User: The target is a type II toxin-antitoxin system PemK/MazF family toxin from Actinomycetota.

Target sequence: MRGELQWAEFVHDDGTVKRRPVLELSALELTAPFVVPATTTVRGLPSEVSLAGYGVRGVLNTLAAGPIRRDSLVEVIGFVDQPLLDEVCAALAWTTGCR

Starting antibody Fv, with heavy (HC) and light (LC) chains each numbered sequentially: VH: QVQLVQSGAEVKKPGSSVKVSCKASGGSYNLDPVGWVRQAPGQGLEWVGSVNTPLRSRNYARKFQGRVTITADKSSNIAYMELTSLRFEDTAVYYCARGGAFSILVAASDDDDDEEVWGQGTTVTVSS VL: QSALTQPPSASGSPGQSVTISCTGTYNFELDDDYLSWYQQHAGKVPKLMIFELNKRPSGVPDRFSGSKSGNTASLTVSGLQAEDEADYYCSSFDTKKLRVVFGGGTKLTVL

The two are predicted to dock like this:
Amino acid sequence: MRGELQWAEFVHDDGTVKRRPVLELSALELTAPFVVPATTTVRGLPSEVSLAGYGVRGVLNTLAAGPIRRDSLVEVIGFVDQPLLDEVCAALAWTTGCR
Amino acid sequence: QVQLVQSGAEVKKPGSSVKVSCKASGGSYNLDPVGWVRQAPGQGLEWVGSVNTPLRSRNYARKFQGRVTITADKSSNIAYMELTSLRFEDTAVYYCARGGAFSILVAASDDDDDEEVWGQGTTVTVSS
Amino acid sequence: QSALTQPPSASGSPGQSVTISCTGTYNFELDDDYLSWYQQHAGKVPKLMIFELNKRPSGVPDRFSGSKSGNTASLTVSGLQAEDEADYYCSSFDTKKLRVVFGGGTKLTVL
């Protein structure tokens, strides 16, 4: 659901499974929802949105935003509010040149 | 600069409940994740649970599910851990902590100071 | 019991180096991002010494260092001093269960 922060599973070429947090941004319930991943690598770019207001370390990285299979979303961590979603949309606009 | 000050020691009977408080002072304590860790006499550290109020996220260790409630009140800067149906095995020092490992619901901090702060501990003794 | 296994004790002489291990068991994989070490003196509050595998909080001396090889993390205390005598706990986060995990602890004795 839009505004859900969720664990997403990624399977690497060597068969290891790694979980990364993603924010679901899609307005509709999709089989391939559009998500923005979180990262600890902070570069200070306008494409990044801080999660510090939610007691979470790191940033949402709109440079890595894209669709993900819904069955890769394995656990809900929590929920963000509309002001953060607005920041993410603004960062996406910057990232895509749509500002 | 944040300091966590916990409520005083408690002596409780089996089957009763205890509610331990943890007050933040000395800075902007609001909406950061808070966790609770206990240590029985002569034993190691054991995570009880964590709450992240801004994310509406609550996680409890399996052995405490159904008996523990962790809350945080941003208007007073007080977090609470309530443990019900007390047993002799619940005798322990209970610590609150914020930041650091308790904010790692996603990837870790970017600096050498991750702002992890611990309270002084609250001794809960369950005794007949 | 715990998904993190530590030796119950370790010892060293002043000026020496001591390494304390922490191994993920029961298919628990250690993750660099969530790996922490705590020091606890008797009767005192635990103190964070290492976070994110090898990072030190402000005020922790650089003679405390963390590393990992395979599924075993190590805390190394170099230039051992008498005040380093304490219990040491590793900690991680189980992303599958959304839970914080502590090792059983290692009592470090300075001879």
């Amino acid at each position: 659901m839009r505004g859900e922060l969720q664990w997403a599973e990624f399977v690497h070429d060597d068969g290891t499974v790694k979980r990364r947090p993603v924010l679901e941004l899609s307005a509709l319930e999709l089989t391939a929802p559009f998500v923005v991943p979180a990262t600890t690598t902070v570069r200070g770019l306008p494409s990044e949105v801080s999660l510090a207001g939610y007691g979470v370390r790191g940033v949402l990285n709109t440079l890595a935003a894209g669709p993900i299979r819904r069955d890769s979303l394995v656990e809900v961590i929590g929920f963000v509010d509309q002001p953060l979603l607005d920041e993410v949309c603004a960062a996406l606009a910057w990232t895509t040149g749509c500002r | 600069q944040v300091q966590l000050v916990q409520s005083g020691a408690e002596v409780k009977k089996p089957g009763s409940s205890v509610k331990v408080s943890c007050k933040a002072s000395g800075g902007s304590y609001n909406l950061d994740p808070v966790g609770w860790v206990r240590q029985a006499p002569g034993q190691g550290l054991e995570w009880v649970g964590s709450v992240n109020t801004p994310l509406r996220s609550r996680n409890y260790a399996r052995k405490f599910q159904g008996r523990v409630t962790i809350t945080a009140d941003k208007s007073s800067n007080i977090a609470y851990m309530e443990l019900t149906s007390l047993r002799f095995e619940d005798t322990a020092v209970y610590y609150c902590a914020r930041g650091g490992a308790f904010s790692i619901l996603v990837a870790a901090s970017d600096d050498d100071d991750d702002e992890e702060v611990w309270g002084q501990g609250t001794t809960v003794t369950v005794s007949s | 019991q715990s998904a993190l296994t530590q030796p119950p004790s370790a010892s060293g002489s002043p000026g020496q180096s001591v390494t304390i291990s922490c191994t993920g068991t029961y298919n628990f994989e250690l993750d660099d991002d969530y790996l922490s070490w705590y020091q606890q003196h008797a009767g005192k509050v635990p103190k964070l010494m290492i976070f994110e595998l090898n990072k030190r909080p402000s005020g922790v001396p650089d003679r405390f260092s963390g590393s990992k090889s395979g599924n075993t993390a190590s805390l190394t205390v170099s230039g051992l001093q008498a005040e380093d005598e304490a219990d040491y706990y590793c900690s991680s986060f189980d992303t599958k269960k959304l839970r914080v995990v502590f090792g059983g602890g290692t009592k470090l004795t300075v001879l």

Advisor: All structures and effects here are computed, and none is confirmed by experiment.

User: What's the effect of HC S103K/A108G with LC L98N on binding?

Advisor: Positive, by prediction. In CDR-H3, Lys103 reaches target Gly55, where serine had no steady contact. HC Ala108 only grazed the target, but glycine's backbone hydrogen-bonds to target Thr40, as does that of HC Ala107. In CDR-L3, Leu98 lay against target Trp7 and Glu75, whereas asparagine's amide hydrogen-bonds to Trp7 and the Val76 backbone. The three share the credit and enter the baseline.

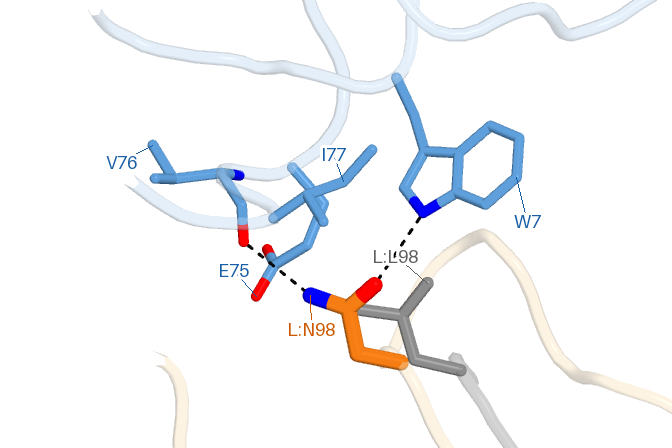
LC L98N near target Trp7, Glu75, Val76 and Ile77, with the old side chain gray, the new orange and target residues blue. In every panel, a dashed line is a polar contact in that particular model; only those that persist from model to model count as bonds in the text.

User: Before I order HC S109Y with LC Y34R/N98D, does it hurt binding?

Advisor: Yes, predicted binding suffers badly, and no reliable pose emerges. HC Ser109 only brushed target Thr40 and Arg57, so tyrosine may not fit. The LC replacements remove an aromatic contact (Tyr34, CDR-L1) and a hydrogen-bonding amide (Asn98) beside target Trp7. The baseline stays.

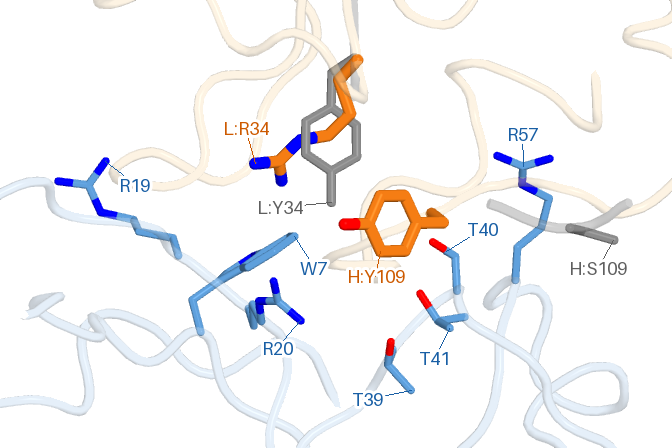
HC S109Y and LC Y34R laid onto the earlier pose, near target Trp7, Arg19, Thr40 and Arg57.

User: What's the binding outcome of HC L105P with LC E52W?

Advisor: A predicted improvement. HC Leu105 rested on target Arg57, while proline rests on Trp7. In CDR-L2, Glu52 gives up a salt bridge to target Arg57, and tryptophan's broad ring covers both Arg57 and Thr40. HC Gly108 loses its hydrogen bond, but the HC Ile104 backbone now bonds to target Gly55 and Arg57, and HC Gly100 to Arg57. Proline may stiffen CDR-H3 in a suitable shape. Both join the baseline.

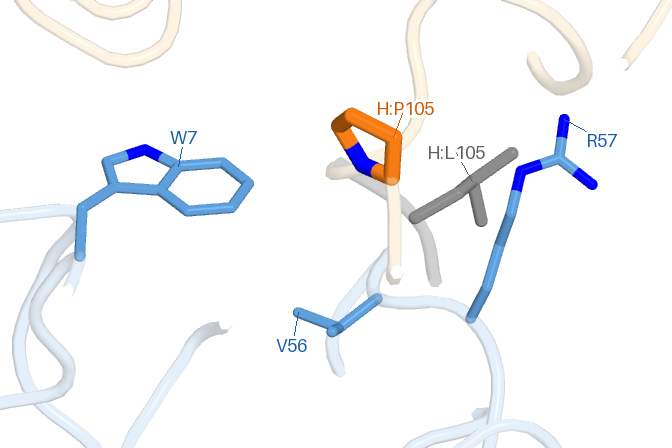
HC L105P near target Trp7, Val56 and Arg57.

User: Label HC P33Q/I104V/V106Q as gain, loss or neutral.

Advisor: A large predicted loss. Gln33 in CDR-H1 touches target Gly55 as proline did. HC Val104 keeps isoleucine's nonpolar contacts, but its backbone bond to target Arg57 goes, as does HC Gly100's. HC Gln106 bonds to the Arg57 backbone yet loses valine's packing against target Thr39 and Arg57. That spot may prefer a compact nonpolar group.

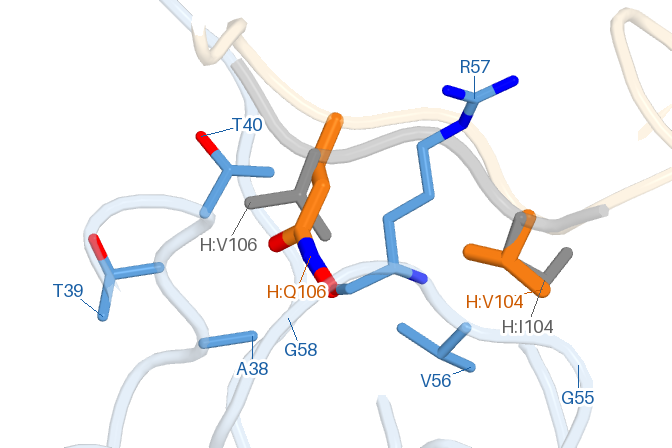
HC I104V/V106Q near target Ala38, Thr39, Thr40, Gly55 and Arg57.

User: Does HC P54L/G108D weaken or strengthen the association?

Advisor: It weakens it, in the model. Leu54 in CDR-H2 meets target Tyr54 just as proline did, and HC Asp108 adds a salt bridge to target Arg20 and a backbone bond to Thr40. These contacts don't explain the decline.

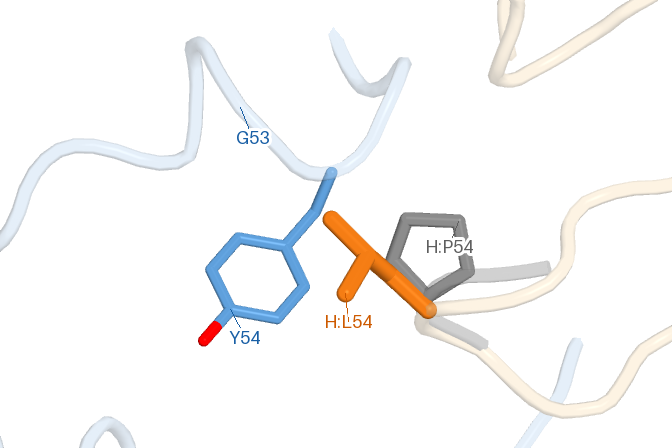
HC P54L near target Gly53 and Tyr54.

User: Is HC G100Y/A107S with LC N98L a downgrade from the baseline?

Advisor: Yes, a predicted downgrade. HC Tyr100 leans on target Arg57 but loses glycine's backbone bond to it, and HC Lys103 now sits near that like charge. LC Leu98 trades asparagine's two hydrogen bonds for nonpolar contact with target Trp7 and Ile77. These costs seem to outweigh new bonds, including one from the HC Ser107 backbone to target Thr40.

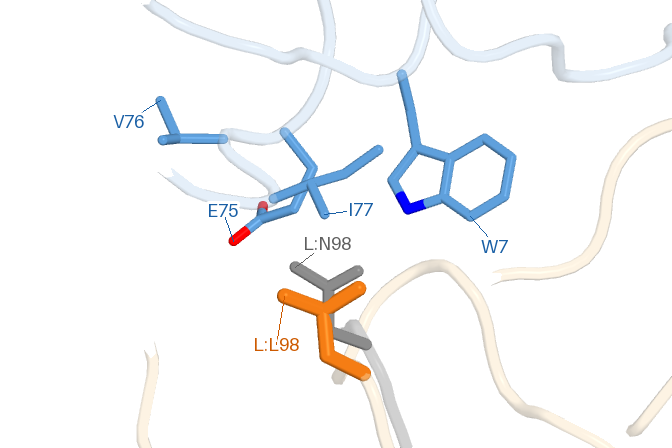
LC N98L near target Trp7, Glu75, Val76 and Ile77.

User: What does HC D111R with LC F93I do to binding?

Advisor: Negative, as modelled. Asp111 in CDR-H3 touched target Thr40, and Phe93 in CDR-L3 lay against target Trp7. Neither replacement holds a steady contact. Losing the aromatic pairing, or adding positive charge near an arginine-rich surface, could be responsible.

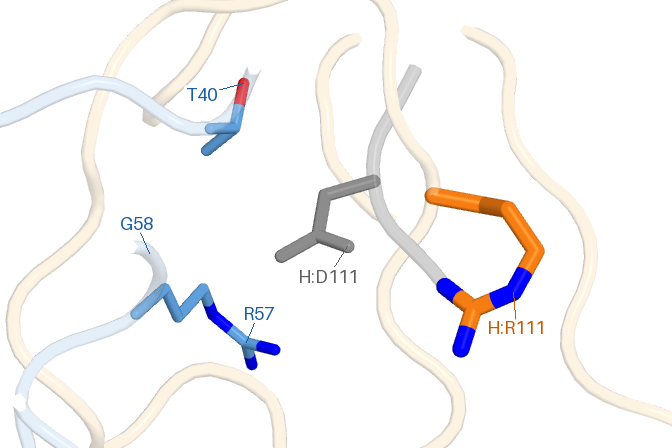
HC D111R near target Thr40, Arg57 and Gly58.

User: Would ordering HC R56L with LC T95F cost me binding?

Advisor: Yes, it is predicted to. Arg56 in CDR-H2 lay along target Phe79, which the shorter leucine hardly reaches. Phe95 in CDR-L3 keeps threonine's contacts with target Trp7 and Arg19, but LC Asp31 loses its salt bridge to target Lys18, and LC Tyr34 its bond to the Arg19 backbone. The bulky ring may displace these neighbours.

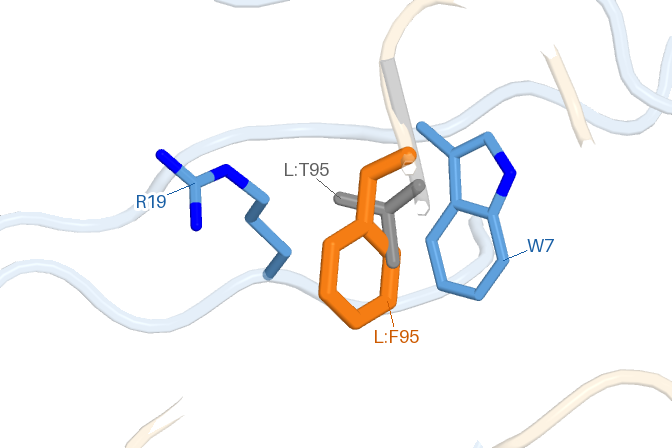
LC T95F near target Trp7 and Arg19.

User: How does binding fare with HC A107P/D111Y?

Advisor: An improvement is predicted. HC Ala107 only skimmed the target, whereas proline nestles against target Arg20 and makes a backbone bond to Thr40. HC Tyr111 gives up aspartate's Thr40 contact and finds no steady partner. Elsewhere, HC Leu55 gains target Val80, and LC Asp33 pairs with target Lys18. Proline looks the likelier contributor, but both enter the baseline.

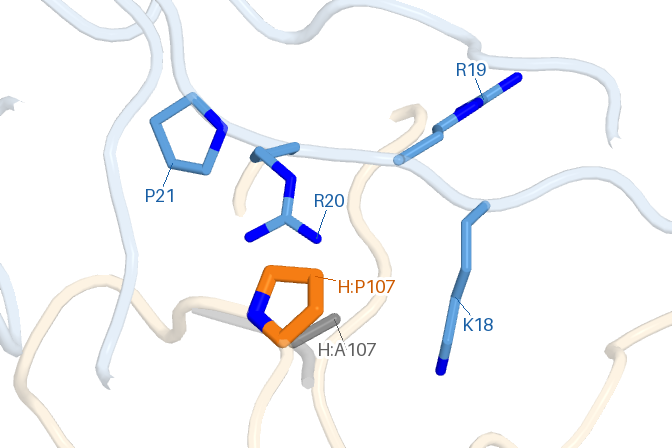
HC A107P near target Lys18, Arg19, Arg20 and Pro21.

User: Is HC L55Y/A101P a gain, a loss or neutral?

Advisor: A large computed loss, with no dependable pose. Leu55 in CDR-H2 sat among target Leu5, Tyr54 and Val80, its backbone bonded to that of Phe79. Tyrosine may be too big for this hydrophobic patch. Proline could also distort CDR-H3, where Ala101 barely met target Arg57.

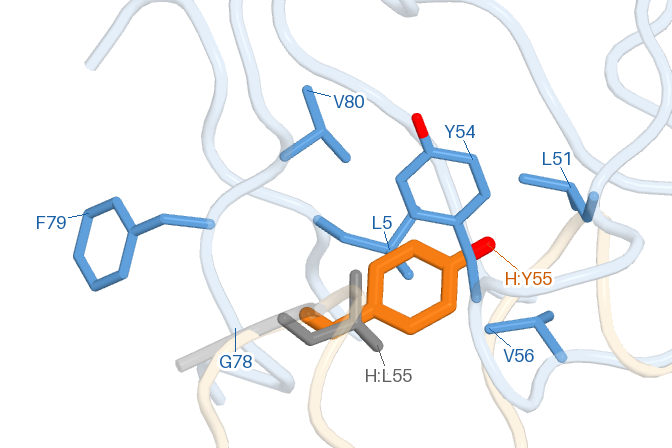
HC L55Y laid onto the earlier pose, near target Leu5, Tyr54, Phe79 and Val80.

User: Does HC G100H with LC F93Y strengthen or weaken the association?

Advisor: Neither, by prediction. HC His100 touches and hydrogen-bonds to target Arg57, replacing glycine's backbone bond, and LC Tyr93 preserves the aromatic contact with target Trp7. CDR-H3 gains backbone bonds to target Thr40, while CDR-H2 loses contacts with Val80 and Ile77. These may cancel, and the baseline stays.

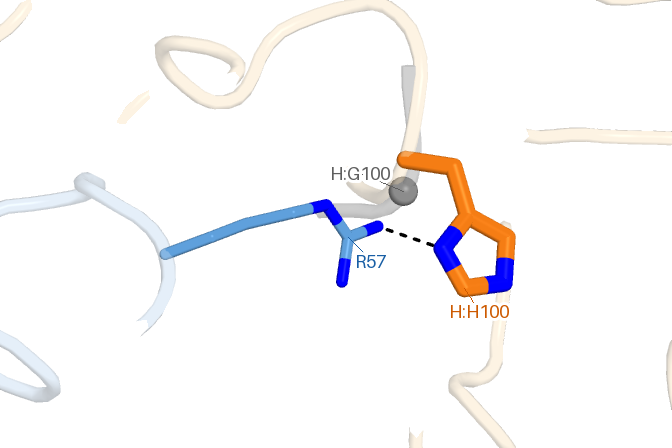
HC G100H near target Arg57.

User: Should HC L55N with LC T95M count as a downgrade?

Advisor: Yes, a severe predicted one, leaving no trustworthy pose. Asparagine puts a polar amide into HC Leu55's hydrophobic patch, and methionine lacks the hydroxyl of LC Thr95, a residue that hydrogen-bonded to target Arg19. Either could matter.

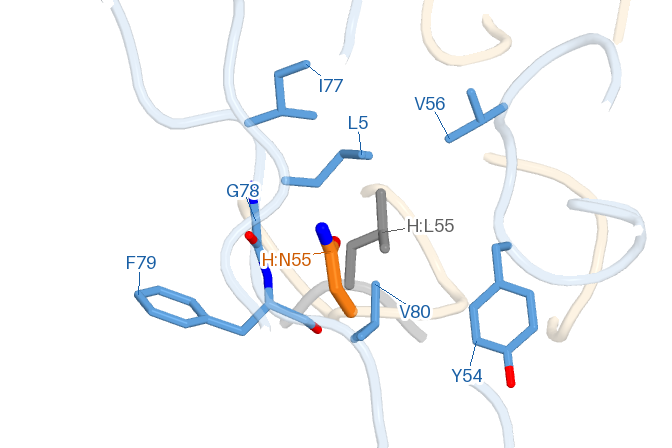
HC L55N laid onto the earlier pose, near target Leu5, Tyr54, Phe79 and Val80.

User: A verdict on the effect of HC L55P with LC T95R?

Advisor: Negative, strongly so in the prediction, and the pose is again uncertain. Proline has no backbone NH, which may break HC Leu55's bond to target Phe79. LC Arg95 would bring positive charge up against target Arg19.

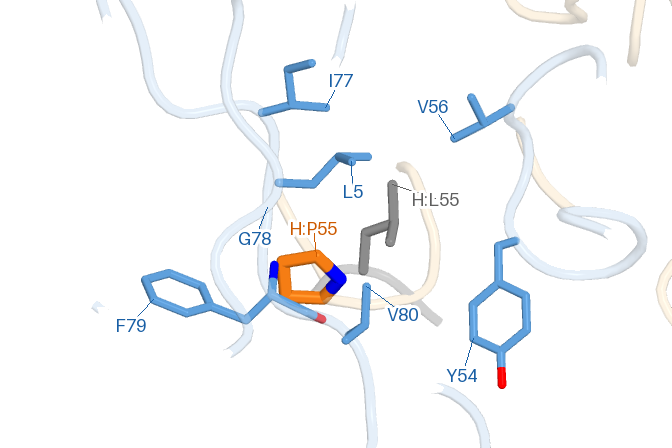
HC L55P laid onto the earlier pose, near target Leu5, Tyr54, Phe79 and Val80.

User: Before HC L55F/P107A goes on the order sheet, does it hurt binding?

Advisor: Yes, heavily, in the model. HC Phe55 keeps leucine's contacts and adds target Val56. HC Ala107, however, loses proline's hold on target Arg20 and Thr40, and HC Ile104 loses its backbone bond to target Arg57. A looser CDR-H3 is a plausible cause, though the larger ring may contribute.

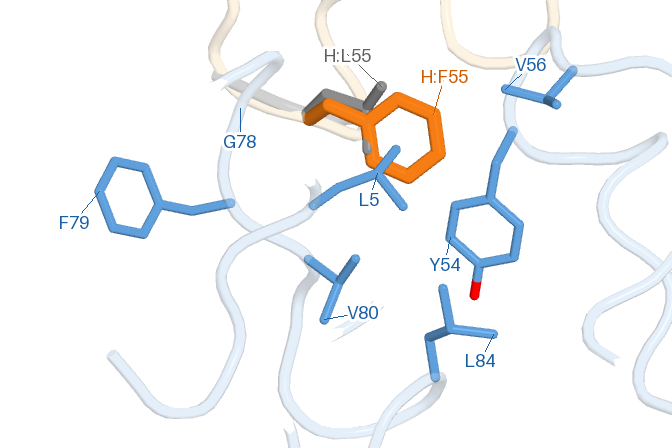
HC L55F near target Leu5, Tyr54, Val56, Phe79 and Val80.

User: What's the outcome of HC Y29F with LC D33F?

Advisor: No meaningful predicted shift. Neither ring at position 29 in CDR-H1 steadily touches the target. Phe33 in CDR-L1 drops aspartate's salt bridge to target Lys18, perhaps tolerated because LC Asp31 also pairs with it and CDR-H3 gains bonds to target Thr40. The baseline stays.

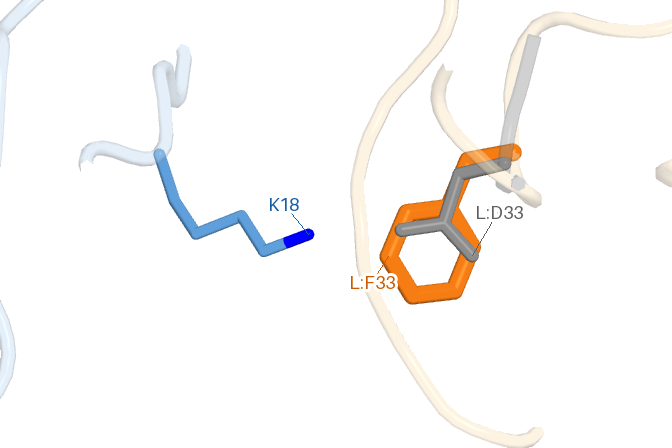
LC D33F near target Lys18.

User: Gain, loss or neutral for HC S57P with LC F93Y?

Advisor: A large predicted loss, with no credible pose. Ser57 in CDR-H2 hydrogen-bonded to the backbone of target Ile77, and proline has no donor to offer. LC F93Y appeared in a neutral step, so proline is the stronger suspect.

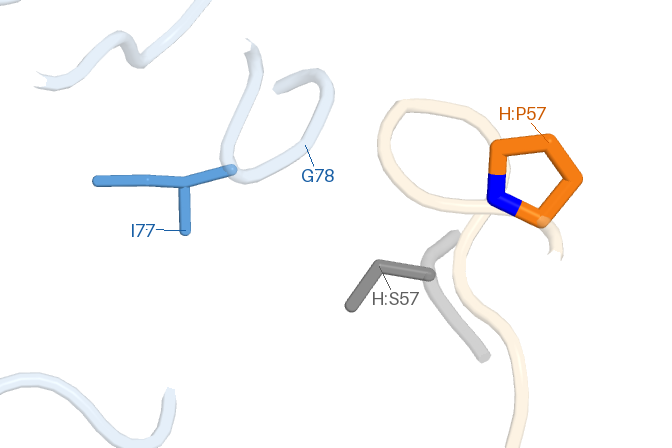
HC S57P laid onto the earlier pose, near target Ile77 and Gly78.

User: Does HC Y29L/S57A with LC Y34R weaken or strengthen the association?

Advisor: It weakens it greatly in the model, and the pose shifts. HC position 29 still has no steady contact. HC Ala57 loses serine's bond to the target Ile77 backbone, and LC Arg34 loses tyrosine's bond to the Arg19 backbone. Contacts from HC Gly100, HC Ile104 and LC Asp31 also go. Both hydroxyls may help anchor the binder.

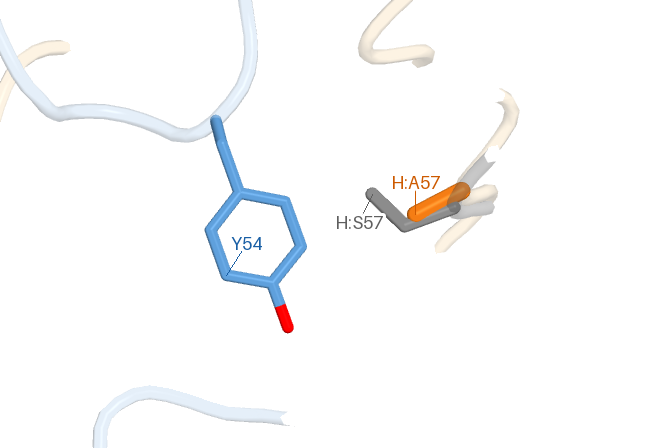
HC S57A near target Tyr54, with the old binder laid onto the new pose.

User: Which design comes out best?

Advisor: The one with HC S103K/L105P/A107P/A108G/D111Y and LC E52W/L98N, predicted to bind far better than the start.

Its sequence: VH: QVQLVQSGAEVKKPGSSVKVSCKASGGSYNLDPVGWVRQAPGQGLEWVGSVNTPLRSRNYARKFQGRVTITADKSSNIAYMELTSLRFEDTAVYYCARGGAFKIPVPGSDYDDDEEVWGQGTTVTVSS VL: QSALTQPPSASGSPGQSVTISCTGTYNFELDDDYLSWYQQHAGKVPKLMIFWLNKRPSGVPDRFSGSKSGNTASLTVSGLQAEDEADYYCSSFDTKKNRVVFGGGTKLTVL

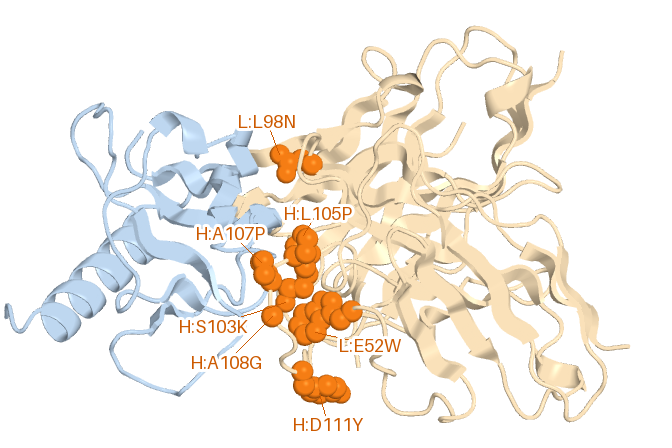
The whole final complex, with the target pale blue, the binder pale orange and side chains that differ from the start as orange spheres.

User: What does this target want from a binder?

Advisor: The predictions favor a CDR-H3 with nonpolar side chains and a backbone that bonds to target Gly55, Arg57 and Thr40. HC Ile104 covers target Trp7, Val56 and Ile77, compact HC Val106 sits by target Pro21 and Ala38, and prolines suit HC 105 and 107. In CDR-H2, they favor leucine at 55 for the hydrophobic patch and serine at 57 for the target Ile77 backbone.

On the LC, they favor tryptophan at 52 over target Arg57, an aromatic at 93 and asparagine at 98 beside target Trp7, Tyr34 and Thr95 bonding to target Arg19, and Asp31 pairing with target Lys18.

They disfavor polar, aromatic or proline replacements at HC 55, losing the HC 57 hydroxyl, arginine at LC 34 and bulk at LC 95. Every step combines replacements, so these single-position preferences remain inferences.